The target is an ABC-type transport auxiliary lipoprotein component domain-containing protein from Rhodobacterales.

Target sequence: MAFPTRRAVLPWLMLLPGCATLTALDGAARPLPTYDLIPVPGGQGRRRGVALAVVLPSATAALRTDRILVRPDPLSVAYLPEARWSDEVPSLVQSLVVRSIAGTDRLGYVGPAEGGPTPDVALLLRIDAFEAQPITGGEGLASRVSIAATLIRDRDQALLSSRTFAGSAVSQTDDAQTVVAAFQAALDGVLPALSDWTAARV

Starting nanobody, numbered sequentially along the chain: QVQLQESGGGLVQAGGSLRLSCTTSGYIFDFKYLSWFRQAPGEEREFVGRIKAFSGSTRYADSVKGRFTISRDNAKNTFYLQMNSLKTEDTAVYYCAAYDKVTKEYYWGQGTQVTVSS

Here is the predicted structure of the unmutated complex.
């Protein structure tokens, strides 16, 4: 019945997560640590005088949040309890895509559709995955990104091109810092591919 | 504040099987570790095994490896200890425990008796 930890040493040493018990009350009453992601431009090229508007991405309600989504099994949704993104996922992805495409220097204007000039081309985005999943036999999670992109010419609403961009990377642990690094690694493939595709088709 | 409750203990013959359950009042994904411990009369408490709530990664004490399996049911806020090929030396009070990832505190159940007869 009595735990060995009741032998007066337990509060600081017998809790196997190590010294974490001495800081146990910090997380409940303070803002969650906030993580950002970095744009990754595609290749440089000749600037064309095309104005591109990036529409706020669509997503399921589970992704319209600043929380980091984890899918513990195919039919369940959970969120990391100890961290958040710097913005809601649709806005975060919109900013990353705008900055990644603008970084190619191949367009005359790239910006969000809201409050911008009348564009020549609109980029529509649907976020199909922005989530972490367990790995069979692993200690970490796989961070997965999948974004469906559609280019529409504004003057006549013609479909110019459509394509899905997906990437994934594995974290070493299920701690937020390593999971976020895996999201960035997945985006290191997705963002330049999406940027190059966009610049080539506008 | 978080409460854990074991069930499923009892008397079983050597070579038999039992399944223990631990139900939590907290949300299962607030925990990092979901663990089982045991204590025989006059002995120190002994680690049996644990499962990580998100990754599902498991770890077991050498004395039970290959015979015991931990699983969880996210929808029921419950995790399990499946005990197979039971031996008389497995006789103990079994405790479930959970480490809360945010509060960084361990929460303990009250224990359930498992008795393995020869």
């Amino acid at each position: 019945m009595a735990f060995p930890t009741r032998r007066a040493v337990l509060p600081w040493l017998m809790l196997l997560p190590g010294c974490a018990t001495l800081t146990a009350l910090d997380g409940a009453a303070r803002p969650l640590p906030t993580y950002d992601l970095i744009p990754v431009p595609g290749g440089q090229g000749r600037r064309r005088g095309v104005a591109l508007a990036v529409v706020l991405p669509s997503a399921t309600a589970a992704l319209r949040t600043d929380r980091i989504l984890v899918r513990p099994d195919p039919l369940s949704v959970a969120y990391l309890p100890e961290a958040r993104w710097s913005d809601e996922v649709p806005s975060l992805v919109q900013s990353l895509v705008v900055r990644s495409i603008a970084g190619t220097d191949r367009l005359g204007y790239v910006g969000p559709a809201e409050g911008g000039p009348t564009p020549d081309v609109a980029l529509l985005l649907r976020i199909d995955a922005f989530e972490a999943q367990p790995i069979t036999g692993g200690e970490g999670l796989a961070s997965r990104v999948s974004i469906a992109a559609t280019l529409i010419r504004d003057r006549d609403q013609a479909l110019l091109s459509s394509r899905t961009f997906a990437g994934s990377a594995v974290s070493q642990t299920d701690d937020a810092q390593t999971v976020v690094a895996a999201f960035q690694a997945a985006l290191d493939g997705v963002l330049p591919a999406l940027s190059d595709w966009t610049a080539a088709r506008v | 504040q978080v409460q854990l409750q074991e069930s499923g203990g009892g008397l079983v013959q050597a070579g038999g099987s039992l399944r223990l359950s631990c139900t939590t009042s907290g949300y299962i994904f607030d925990f990092k570790y979901l663990s089982w411990f045991r204590q025989a009369p006059g002995e120190e408490r002994e680690f049996v095994g644990r499962i990580k709530a998100f990754s599902g990664s498991t770890r077991y004490a050498d004395s039970v490896k290959g015979r015991f399996t931990i699983s969880r049911d996210n929808a029921k806020n419950t995790f399990y200890l499946q005990m197979n090929s039971l031996k008389t030396e497995d006789t103990a009070v079994y405790y479930c425990a959970a480490y809360d990832k945010v509060t960084k505190e361990y929460y303990w159940g009250q224990g359930t008796q498992v008795t393995v007869s020869s």

All structures and binding outcomes here are computed predictions, with no measurements behind them.

The first mutant, S57Y in CDR2, is predicted to be beneficial and becomes the running best. Serine hydrogen-bonds to target Glu139, whereas tyrosine lies along Gly137, Gly138 and Glu139. Glycines leave the loop backbone exposed, which probably suits a flat ring. The pose shifts, and framework Asn74 loses its hydrogen bond to target Asp73.

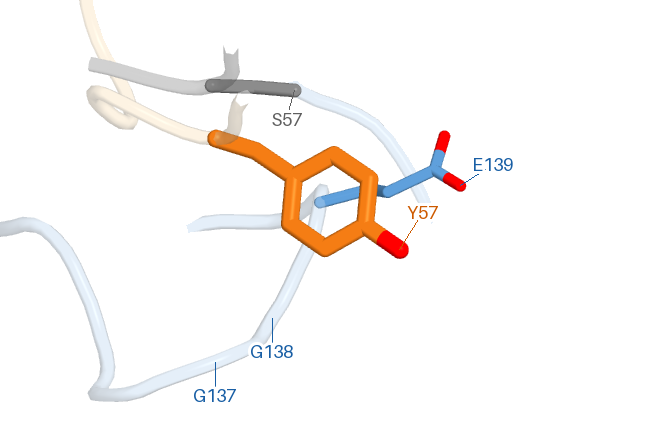
S57Y beside target Gly137, Gly138 and Glu139, with the old side chain gray, the new one orange and target residues blue. Only one of the repeated predictions is pictured each time, with dashes for its possible hydrogen bonds; the text follows the consensus of the predictions, so the two can differ.

Y27F/S55T/Y57A is inferior to the running best by the score. Binder Phe27 in CDR1 gains contact with target Ala78, and Thr55 in CDR2 with target Glu139, Gly140 and Leu141. Ala57, however, reaches only Glu139. Uncovering the glycines may outweigh those gains, though the changes are not tested separately.

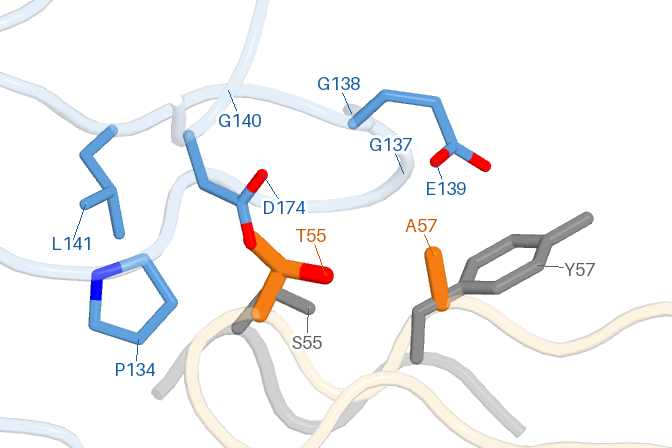
S55T and Y57A near target Pro134 and the stretch from Gly137 to Leu141.

K101Q/V102W in CDR3 is superior by the score and is carried forward. Gln101 keeps contact with target Pro81 but gives up lysine's salt bridge to Glu82 and hydrogen bond to the Asp174 backbone. In a shifted pose, Trp102 rests against target Leu80 and Pro81, where valine met Pro81 and Glu82, and binder Lys32 gains a salt bridge to target Asp174. The larger nonpolar surface plausibly helps, but neither change can take sole credit.

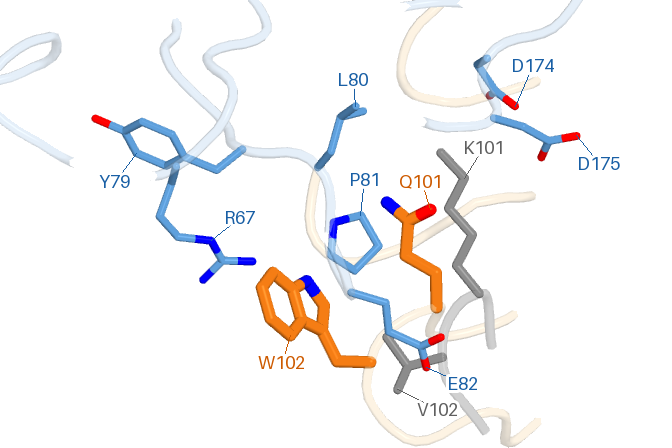
K101Q/V102W with target Leu80, Pro81, Glu82 and Asp174.

F29Y/S55T/Y57S is predicted to be deleterious. Tyr29 in CDR1 adds a hydrogen bond to target Asp73, but binder Thr55 only grazes the target, and Ser57 trades the ring's broad contact for a hydrogen bond to target Glu139. Losing cover over the glycines is again a likely cost.

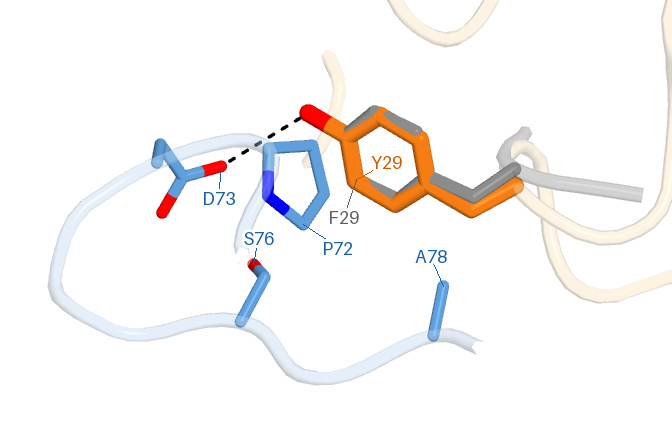
F29Y among target Pro72, Asp73, Ser76 and Ala78.

Q101K alone is far inferior by the score. Glutamine sits against target Pro81, while the lysine mutant cannot be placed reliably on the target, so its contacts offer no explanation. Lysine was accommodated beside binder Val102, which suggests that its fit depends on the surrounding residues.

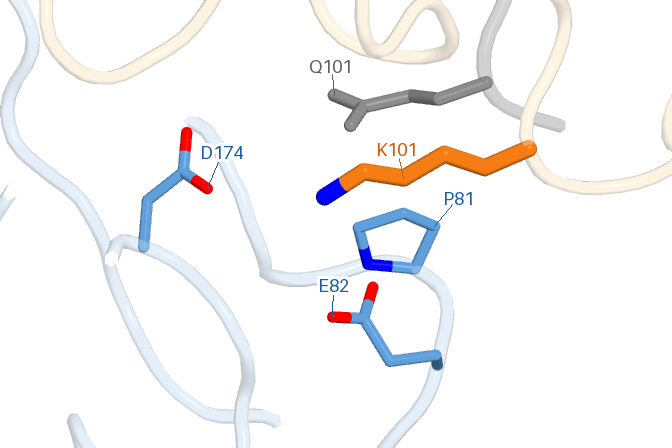
Q101K with target Pro81, Glu82 and Asp174.

Q101R is predicted to be strongly deleterious. Arginine keeps the contact with target Pro81 and forms salt bridges with Glu82 and Asp174, yet the pose moves and binder Phe29, Phe54 and Trp102 lose target Ser76, Ala78 and Pro81, respectively. Trp102 finds other partners, so the contacts do not readily explain so large a drop. Added salt bridges are no guarantee of a better prediction.

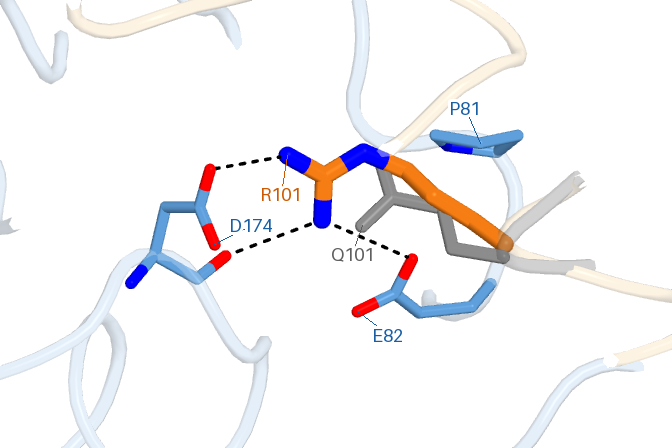
Q101R near target Pro81, Glu82 and Asp174, with the old binder laid onto the new pose.

By the score, Y27F/A53R/Y57H is far inferior, and its placement on the target is uncertain. It removes the hydroxyl from binder Tyr27, which hydrogen-bonds to the backbone of target Val77, puts a long charged side chain near target Pro72, and shrinks the ring over the glycine loop. Any of these could contribute.

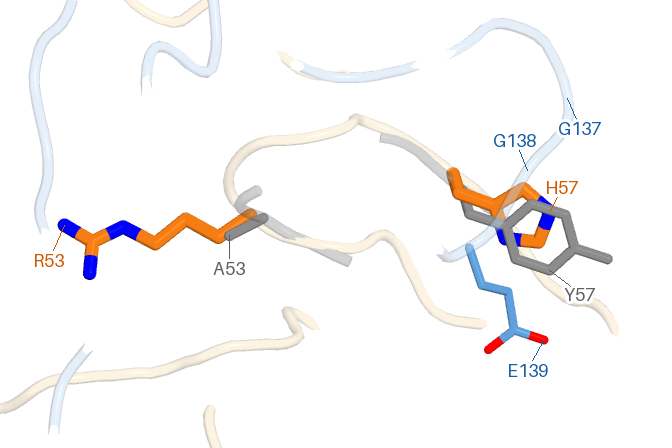
Y57H and A53R, with the mutant laid onto the earlier design's pose, beside target Gly137, Gly138 and Glu139.

F29Y on its own is predicted to be neutral and is not kept. The ring stays against target Pro72 and Ser76 and adds a hydrogen bond to Asp73, which may only repay the cost of taking those polar groups out of water. This points to the CDR2 changes as the likelier problem in F29Y/S55T/Y57S.

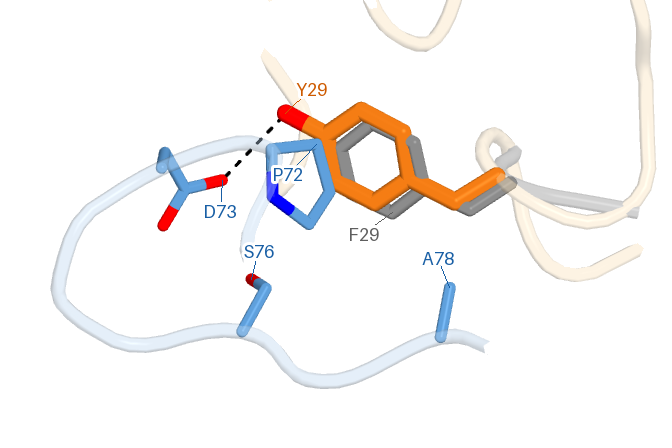
F29Y beside target Pro72, Asp73, Ser76 and Ala78.

The mutant S55N/W102L/K104S is far inferior by the score. Asn55 hydrogen-bonds to the backbone of target Glu139, Leu102 meets target Pro81 and Glu82 but not Leu80, and Ser104 in CDR3 loses lysine's salt bridge to Glu82. The bridge from binder Lys32 to target Asp174 also disappears. Both the smaller side chain at 102 and the lost charge pairs are possible causes.

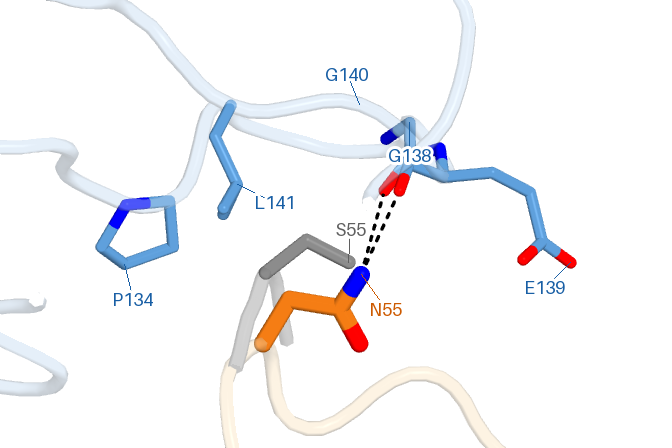
S55N near target Pro134, Glu139, Gly140 and Leu141.

K104H is predicted to be neutral, so Lys104 stays. Histidine replaces the salt bridge to target Glu82 with a hydrogen bond, suggesting that a full positive charge is not essential here.

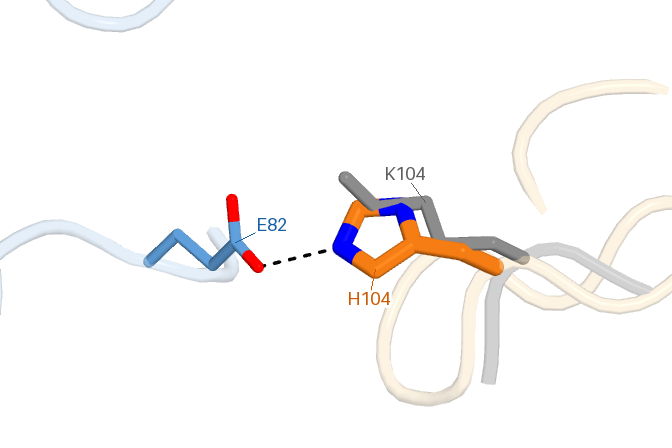
K104H facing target Glu82.

K52T/Y99L/Q101K is superior by the score and becomes the running best. Thr52 in CDR2 gives up lysine's salt bridges to target Glu139 and Asp174, and the pose shifts. Binder Arg50 and Tyr33 now engage Glu139, while Lys101 bridges to target Glu82 and Asp174 and hydrogen-bonds to the Asp174 backbone. Binder Trp102 now lies against target Arg30, Leu32, Pro33 and Glu82. Position 99 in CDR3 makes no lasting target contact with either side chain.

Since Q101K alone is strongly deleterious in the predictions, K52T, Y99L or both must alter its setting. One possibility is that removing binder Lys52 frees target Asp174 for Lys101, although Leu99 could also act by reshaping CDR3.

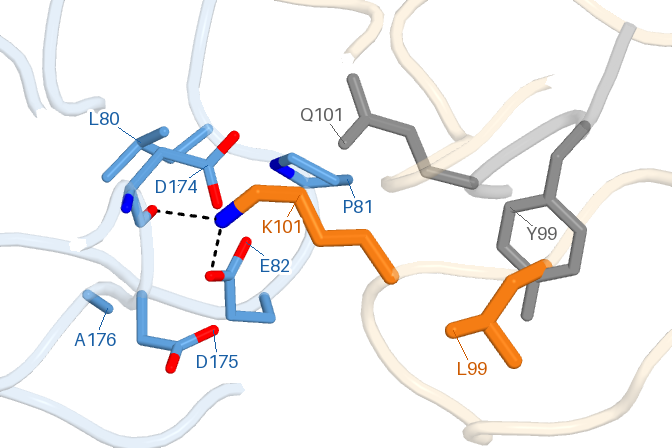
Q101K and Y99L with target Pro81, Glu82, Asp174 and Asp175.

Y57A/W102R is predicted to be strongly deleterious, and no dependable binding arrangement emerges. It removes the rings covering the target's glycine loop and its Leu32 and Pro33 patch. Arginine might also be repelled by target Arg30.

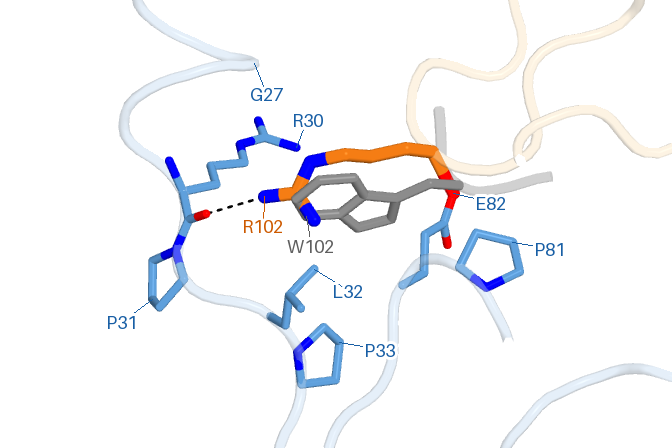
W102R near target Arg30, Leu32, Pro33 and Glu82.

Y57S/W102R is likewise far inferior by the score, again without a trustworthy pose. Serine offers a hydroxyl that alanine lacks, but this apparently cannot make up for losing the same two aromatic contacts.

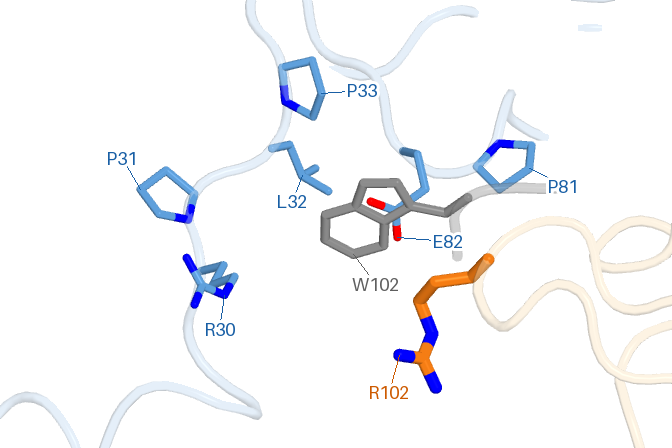
W102R with target Arg30 to Pro33, Pro81 and Glu82.

Y57L/W102T is predicted to be strongly deleterious. Leu57 still spans target Gly137 to Glu139, but Thr102 retains only Glu82 among tryptophan's partners. Binder Lys32 and Arg50 also lose their salt bridges to target Asp175 and Glu139, respectively. With no new charge introduced, lost bulk at 102 is a plausible cause, though leucine may also be a poor substitute for tyrosine.

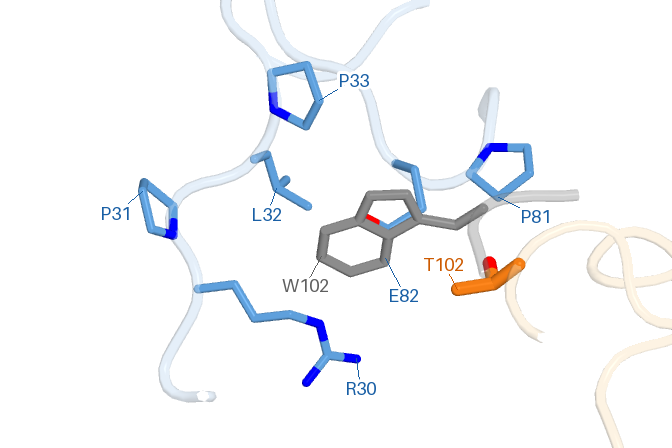
W102T beside target Arg30, Leu32, Pro33 and Glu82.

F54Y/Y57E/W102V is far inferior by the score. In a shifted pose, Tyr54 in CDR2 keeps target Val70 and Leu80 but exchanges Tyr79 and Pro81 for Leu141 and Asp174. Binder Glu57 only brushes the glycines, perhaps repelled by target Glu139, and Val102 does not reach target Arg30, Leu32 or Pro33. The effect of F54Y cannot be separated from these losses.

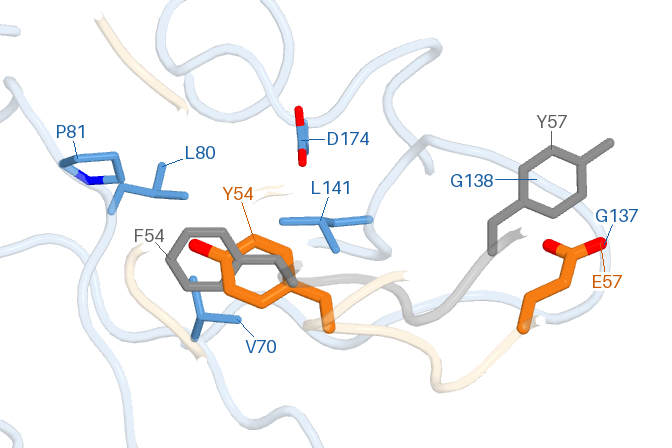
F54Y and Y57E with target Val70, Leu80, Pro81, Gly137 and Gly138.

The best design overall is the K52T/Y99L/Q101K mutant. It differs from the start by K52T/S57Y/Y99L/V102W, with position 101 back at its original lysine. It is far superior to the start by the score, and its interface is predicted with confidence.

Final sequence: QVQLQESGGGLVQAGGSLRLSCTTSGYIFDFKYLSWFRQAPGEEREFVGRITAFSGYTRYADSVKGRFTISRDNAKNTFYLQMNSLKTEDTAVYYCAALDKWTKEYYWGQGTQVTVSS

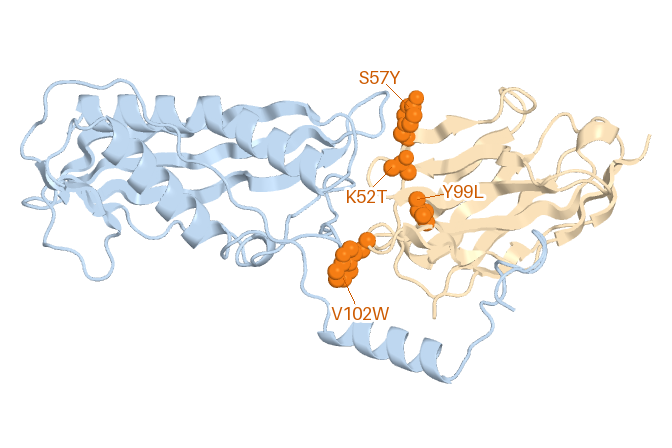
The final complex, with the target pale blue, the binder pale orange and side chains that differ from the start as orange spheres.

Against this target, the predictions favor aromatic side chains on nonpolar and glycine-rich patches. Binder Tyr57 covers target Gly137 to Glu139, and Trp102 covers target Arg30, Leu32, Pro33 and Glu82. Binder Phe54 sits against target Val70 and Tyr79 to Pro81. Phe29, where tyrosine is neutral in an earlier background, meets target Pro72 and Ala78.

They also favor well-placed positive charges opposite the target's acids: binder Lys32 at Asp174 and Asp175, Arg50 at Glu139 with support from Tyr33, and Lys101 at Glu82 and Asp174. Alongside Trp102, a basic residue at 101 is favored only as lysine accompanied by K52T/Y99L. The predictions argue against introducing that charge alone, and against replacing Tyr57 or Trp102 with smaller or charged residues: every such mutant is inferior by the score, although each of those replacements comes with other changes.